The starting design is a 70-residue minibinder that lays its first strand along a strand of its target, a Met10+ like methyltransferase from Methanomicrobia. All structures here are computed, and each change in binding reflects how a prediction model rates the variant's interface, not a measurement.

Target: MFDRAVVPIPYGKDEILDSISPIVKPGGAIHFYTFKKRHQIDGLIQEFEEKGLAVEFHRRCGNVAPGVSRWAFDLVKF

Starting design: GKPKTVLFILDENGKSIIMAKITDEQVKKVDEVLEKNKDKSDKETNKALLKLLPEFKDVDPKKIPLSELQ

Folding the sequences together gives this model.
């Protein structure tokens, strides 16, 4: 099990976190990147927390298409 | 001791995950590539990361088919 995971490519589906989360230690960090519109962010945060991943920090870090940004999430597994 | 970090990127065909244990210094290199490619597609960004990975010494990347992840 690992202390930290970095997932820099959106992979097409956020569901990849279901495969990555089990290999990270409790209290460990996951740095997850995804392409989203701003209005999708609040719902995504709720989904992470429902999966046992606390959102410690999130930011917009790039613009990839009209209305679509690259978002970085610093998640902590609880 | 430094935290153990695992990096997940796609292979060039997009059908497997490449999993690599990296150092904090190598994470900084990954962050530099992400910043340079912040406005690019995931395919172009992944290509840049695939070019970076061979420059990392003492890294033994593992290839895991996506079908094995579920």
């Amino acid at each position: 099990m690992f202390d930290r995971a970095v997932v820099p490519i959106p992979y097409g589906k956020d569901e990849i976190l279901d495969s990555i989360s089990p290999i990270v230690k409790p209290g460990g960090a996951i740095h997850f990147y995804t392409f989203k519109k701003r209005h999708q962010i609040d719902g995504l945060i709720q989904e992470f927390e429902e999966k046992g991943l606390a959102v410690e920090f999130h930011r917009r870090c790039g613009n990839v298409a009209p209305g679509v940004s690259r978002w970085a999430f610093d998640l902590v597994k609880f | 001791g430094k935290p153990k970090t695992v990096l997940f990127i796609l292979d060039e065909n997009g059908k497997s995950i490449i999993m690599a244990k990296i150092t904090d210094e190598q994470v900084k290199k990954v962050d530099e590539v992400l910043e340079k490619n912040k406005d690019k597609s995931d395919k172009e960004t992944n290509k840049a990361l695939l070019k970076l990975l061979p420059e990392f010494k003492d890294v033994d990347p593992k290839k895991i088919p996506l079908s094995e992840l579920q």

Binder Lys4, Val6 and Phe8 pair with the target through backbone hydrogen bonds. Binder Leu7, Leu34 and Leu49 gather around target Pro8, while binder Lys38, Lys40 and Thr45 hydrogen-bond to target Arg70. This is the first working design, and each variant is built on and compared with the working design of the moment.

L7W, in the first strand, is predicted to be harmful. Tryptophan touches target Val6 and Pro8 just as leucine does, but binder Phe8 loses target Ile23 and binder Ile9 loses target Pro8. The larger ring may unsettle its neighbours without finding a new partner.

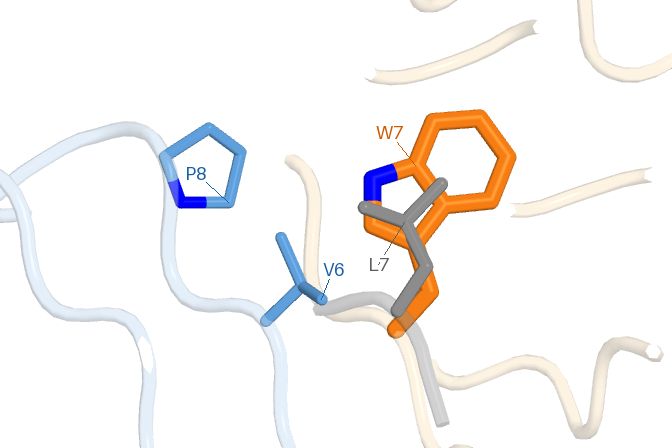
L7W beside target Val6 and Pro8, with the old side chain gray, the new one orange and target residues blue. These views use one predicted model apiece and draw its polar contacts as dashes; a bond that most other predictions lack is treated as absent in the text.

K38W, in the loop between the helices, comes out behind in the prediction. Lysine rests against target Cys61 and bonds through its backbone to target Arg70. Tryptophan trades both for contact with target Gly62, and binder Asp39 loses its hydrogen bond to target Asn63, suggesting that the loop accommodates the ring poorly.

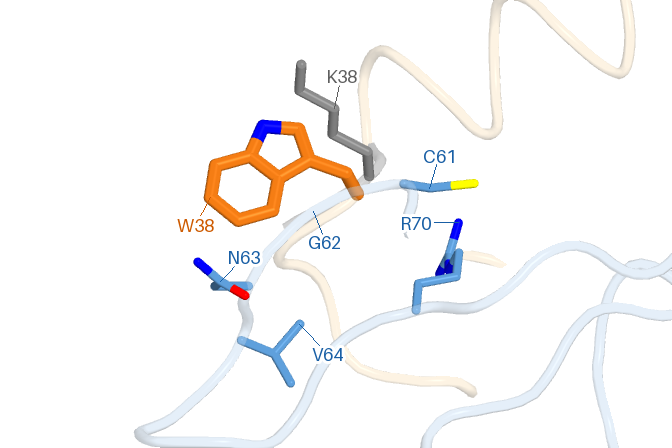
K38W with target Cys61, Gly62, Asn63 and Arg70.

L69K, near the binder's end, is predicted to be harmless. Leucine's packing and backbone hydrogen bond with target Ser19 disappear, and lysine finds no lasting partner, so those contacts seem to contribute little as they stand. The edit is not kept.

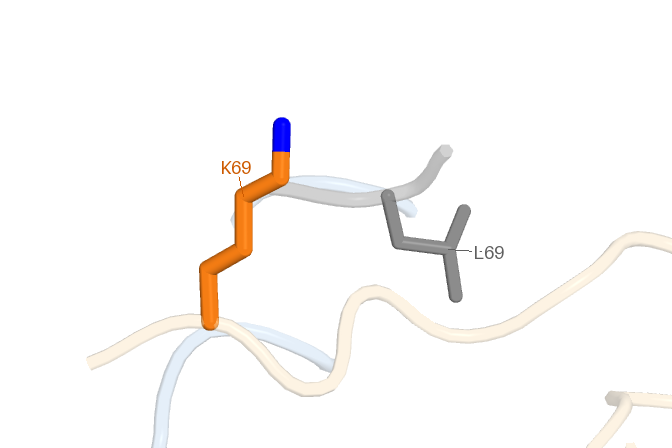
L69K, with the old binder laid onto the new pose and no target residue near enough to draw.

K21L and T45Y together are expected to help. In the second strand, leucine keeps lysine's contact with target Phe2 and offers that ring an uncharged partner. In the second helix, threonine's contact with target Ile9 and hydrogen bond to target Arg70 give way to tyrosine packing against target Pro8 and Arg70. Aromatic rings suit both proline and arginine, though neither edit can take sole credit. Both enter the working design.

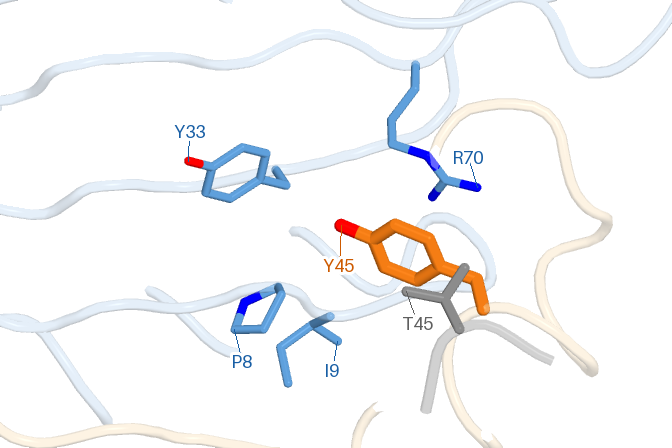
T45Y among target Pro8, Ile9, Tyr33 and Arg70.

L34A, in the first helix, is predicted to be very damaging. Leucine reaches target Pro8 and Tyr33, whereas alanine reaches neither, probably leaving a gap in this nonpolar patch.

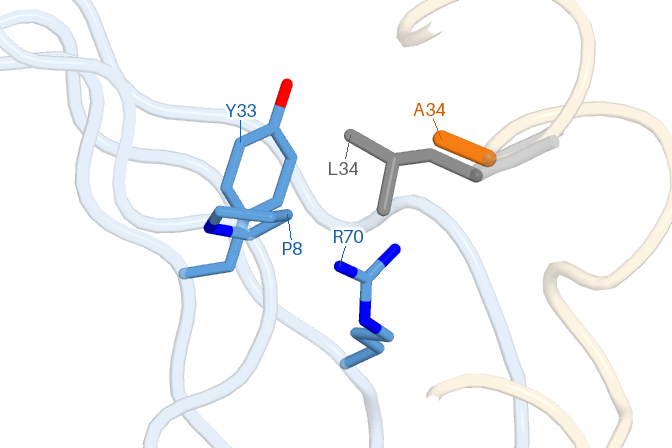
L34A with target Pro8, Tyr33 and Arg70.

With Y45D, the variant ranks lower. Aspartate forms a salt bridge with target Arg70, but tyrosine's packing on target Pro8 and Arg70 is gone, as is the bridge from binder Asp42 to that arginine. The ring appears more valuable here than another negative charge.

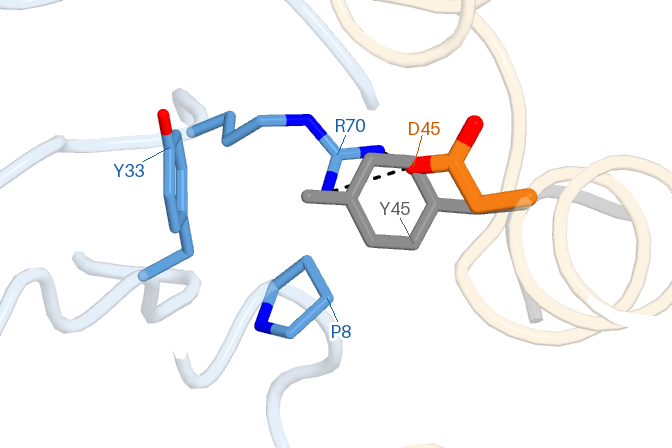
Y45D with target Pro8, Tyr33 and Arg70.

The pair F8D and V30I comes out far behind in the prediction. Phenylalanine nestles among target Ala5, Ile20 and Ile23. Aspartate preserves the strand pairing but touches only Ile20 of these, and brings a charge into oily surroundings. In the first helix, binder Val30 only grazes target Val6, and isoleucine holds no contact. F8D is the likelier cause, although it is not tested alone.

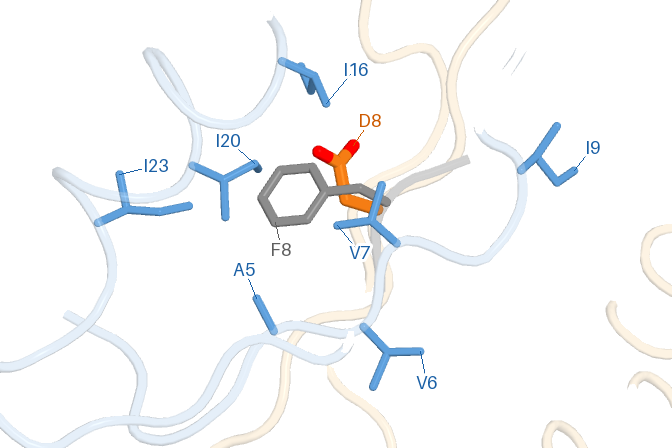
F8D near target Ala5, Val6, Ile20 and Ile23.

Combining L34F with K43Y is expected to hurt badly. Phenylalanine lies against target Arg70 instead of leucine's partners, target Pro8 and Tyr33. In the second helix, tyrosine loses lysine's faint contact with target Tyr11. The lost leucine packing is a plausible cause, but either edit could contribute.

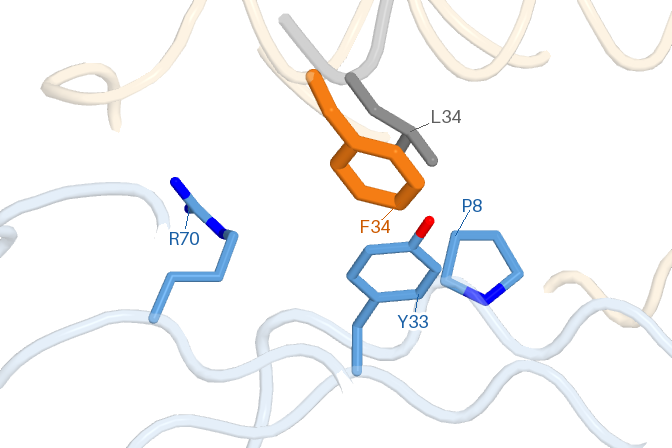
L34F with target Pro8, Tyr33 and Arg70.

L49D, in the second helix, is predicted to be damaging. Leucine sits against target Pro8, while aspartate merely brushes target Pro8 and Ile9. A short, charged side chain is presumably a poor cover for the proline ring.

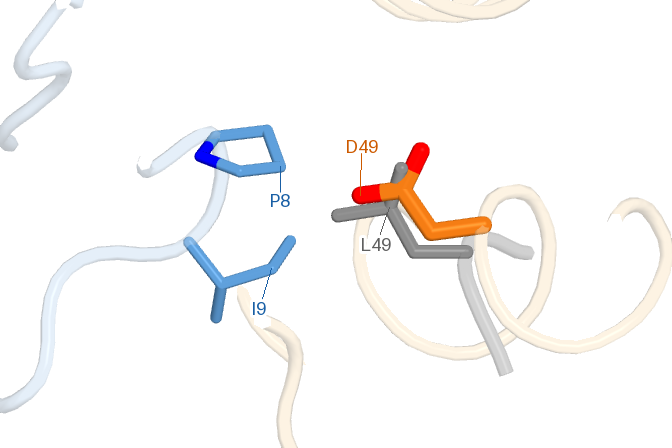
L49D beside target Pro8 and Ile9.

A variant carrying L34D and Y45W ranks much lower. Tryptophan keeps tyrosine's partners and adds target Tyr33 and Phe35. Aspartate, however, exchanges leucine's packing on target Pro8 and Tyr33 for a backbone hydrogen bond to target Arg70. Given L34A, losing the leucine could explain the result, so the merit of tryptophan remains unknown.

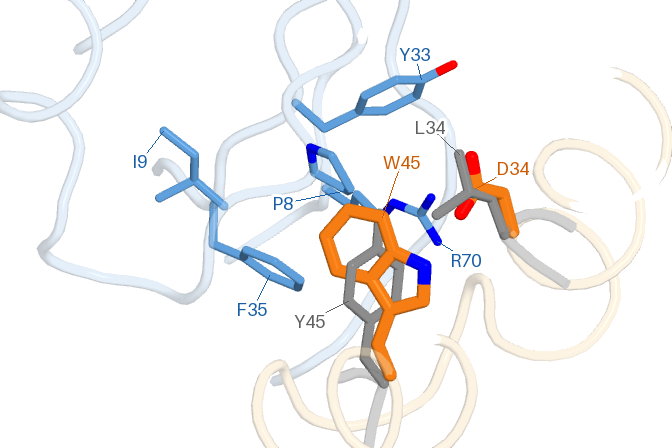
Y45W and L34D among target Pro8, Tyr33, Phe35 and Arg70.

N37D, in the first helix, is expected to hurt. Asparagine only skims target Arg70, and aspartate makes no stable contact despite its complementary charge. Binder Leu10 also loses target Pro10 and Lys13, but the local contacts offer no clear explanation.

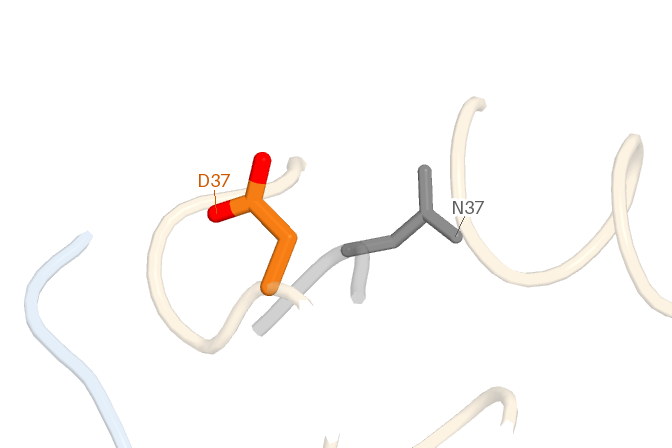
N37D, with no target residue near enough to draw.

L69M is predicted to be advantageous. In the working design, leucine touches only target Ser19. Methionine retains that contact, makes a backbone hydrogen bond to the serine and also reaches target Ile16. Its long, flexible, nonpolar side chain seems to suit this target helix, where the charged lysine finds no hold. L69M joins K21L and T45Y in the working design.

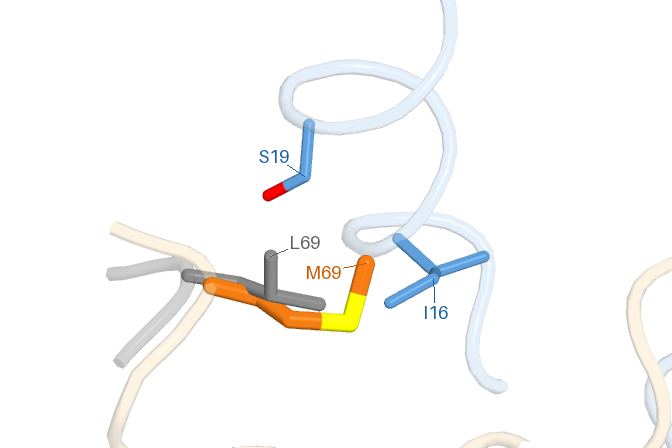
L69M beside target Ile16 and Ser19.

D39N with P54D is predicted to be tolerated, leaving the ranking about level. Asparagine makes the same hydrogen bond as aspartate to the backbone of target Asn63, so that bond apparently needs no charge. Binder position 54, in the second helix, has no lasting target contact before or after. Neither edit is carried forward.

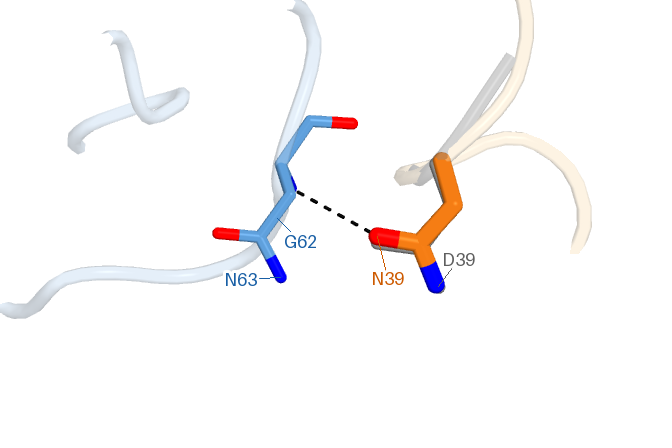
D39N beside target Gly62 and Asn63.

K38Y comes out far behind in the prediction. Tyrosine preserves lysine's contacts with target Cys61, Gly62 and Arg70, yet binder Asp42 loses its salt bridge to target Arg70 and its hydrogen bond to the backbone of target Tyr11. As with tryptophan, a ring in this loop may disturb nearby polar contacts.

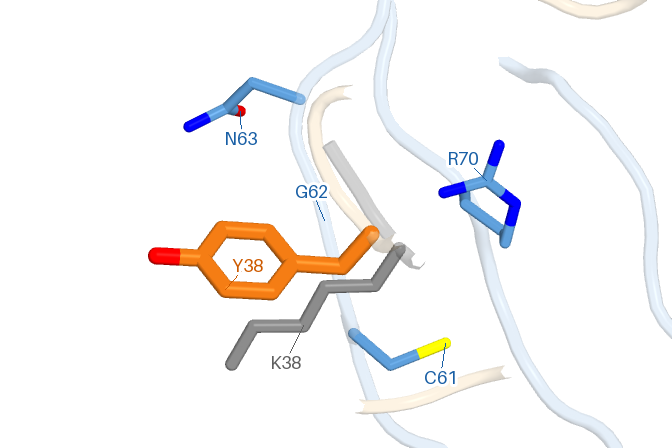
K38Y with target Cys61, Gly62, Asn63 and Arg70.

L10R, in the first strand, is predicted to be harmful. Leucine spans target Pro10, Tyr11 and Lys13, but arginine holds only Tyr11, and binder Asp42 again loses both polar links. A positive charge may be unwelcome so near the target lysine.

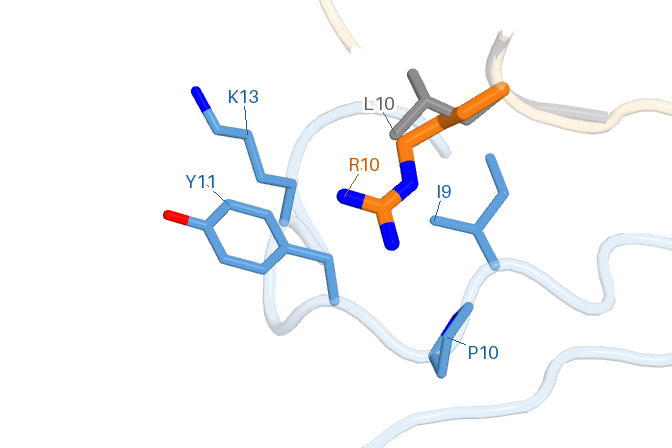
L10R with target Ile9, Pro10, Tyr11 and Lys13.

With N46M, in the second helix, the variant ranks much lower. Both side chains lie against target Pro10 and no contact is lost elsewhere, so the contacts do not explain the drop.

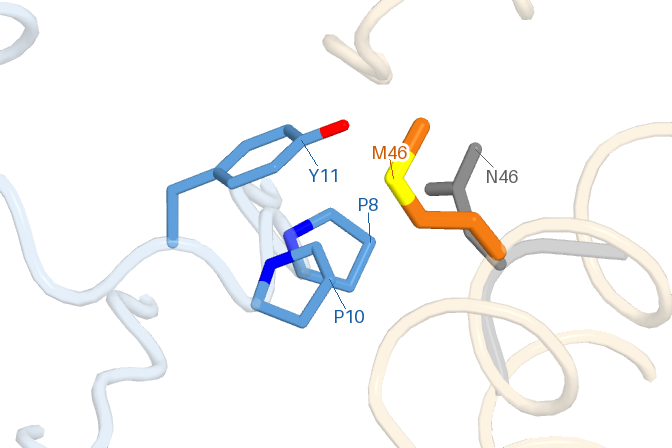
N46M near target Pro8, Pro10 and Tyr11.

L7F and L34M together come out behind in the prediction. Phenylalanine keeps leucine's contact with target Pro8 but loses target Val6, while methionine retains target Pro8 and Tyr33. Binder Pro3 and Lys4 let go of target Asp3, which suggests fraying at the end of the paired strands. The effects of the two edits cannot be separated.

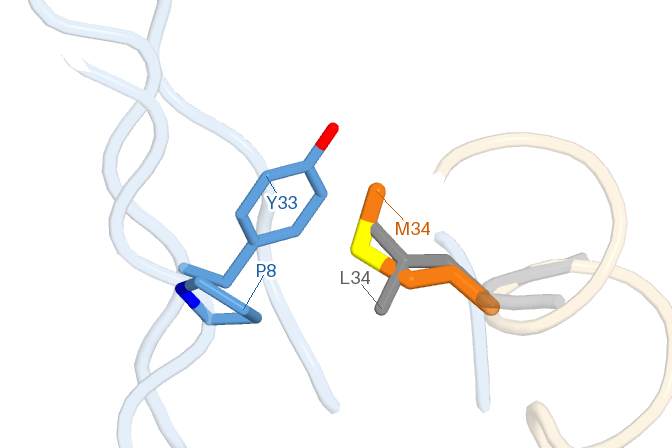
L34M beside target Pro8 and Tyr33.

The best design overall carries K21L, T45Y and L69M. It ranks far higher than the start, and its interface is predicted with confidence.

Final design: GKPKTVLFILDENGKSIIMALITDEQVKKVDEVLEKNKDKSDKEYNKALLKLLPEFKDVDPKKIPLSEMQ

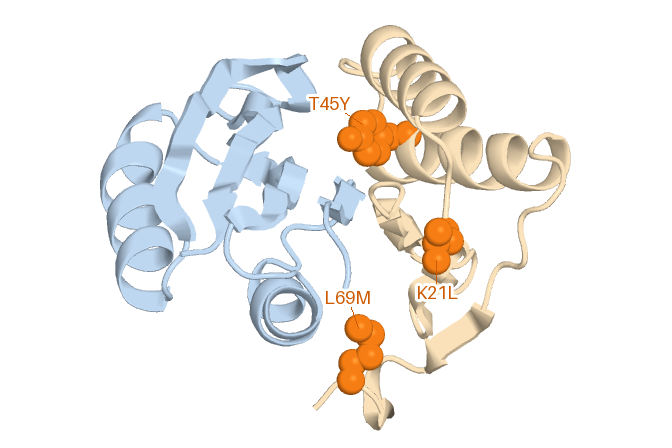
The final complex, with the target pale blue, the binder pale orange and the side chains changed by K21L, T45Y and L69M as orange spheres.

Against this target, the predictions favor a strand paired through binder Lys4, Val6 and Phe8, supported by well-fitted nonpolar side chains. Target Pro8 is best surrounded by leucines at binder positions 7, 34 and 49 and a tyrosine at 45 that also meets target Arg70. Binder Phe8 and Met69 cover the target helix, binder Leu10 covers the loop around target Tyr11, and binder Leu21, introduced only alongside Tyr45, sits on target Phe2. On the polar side, the predictions favor keeping binder Lys38, Asp42 and Asn46, with either aspartate or asparagine at 39. They disfavor aromatic rings at binder positions 7 and 38, shrinking Leu34, aspartate at 37, methionine at 46, and charges in place of the side chains that pack at 10, 45, 49 and probably 8 and 34.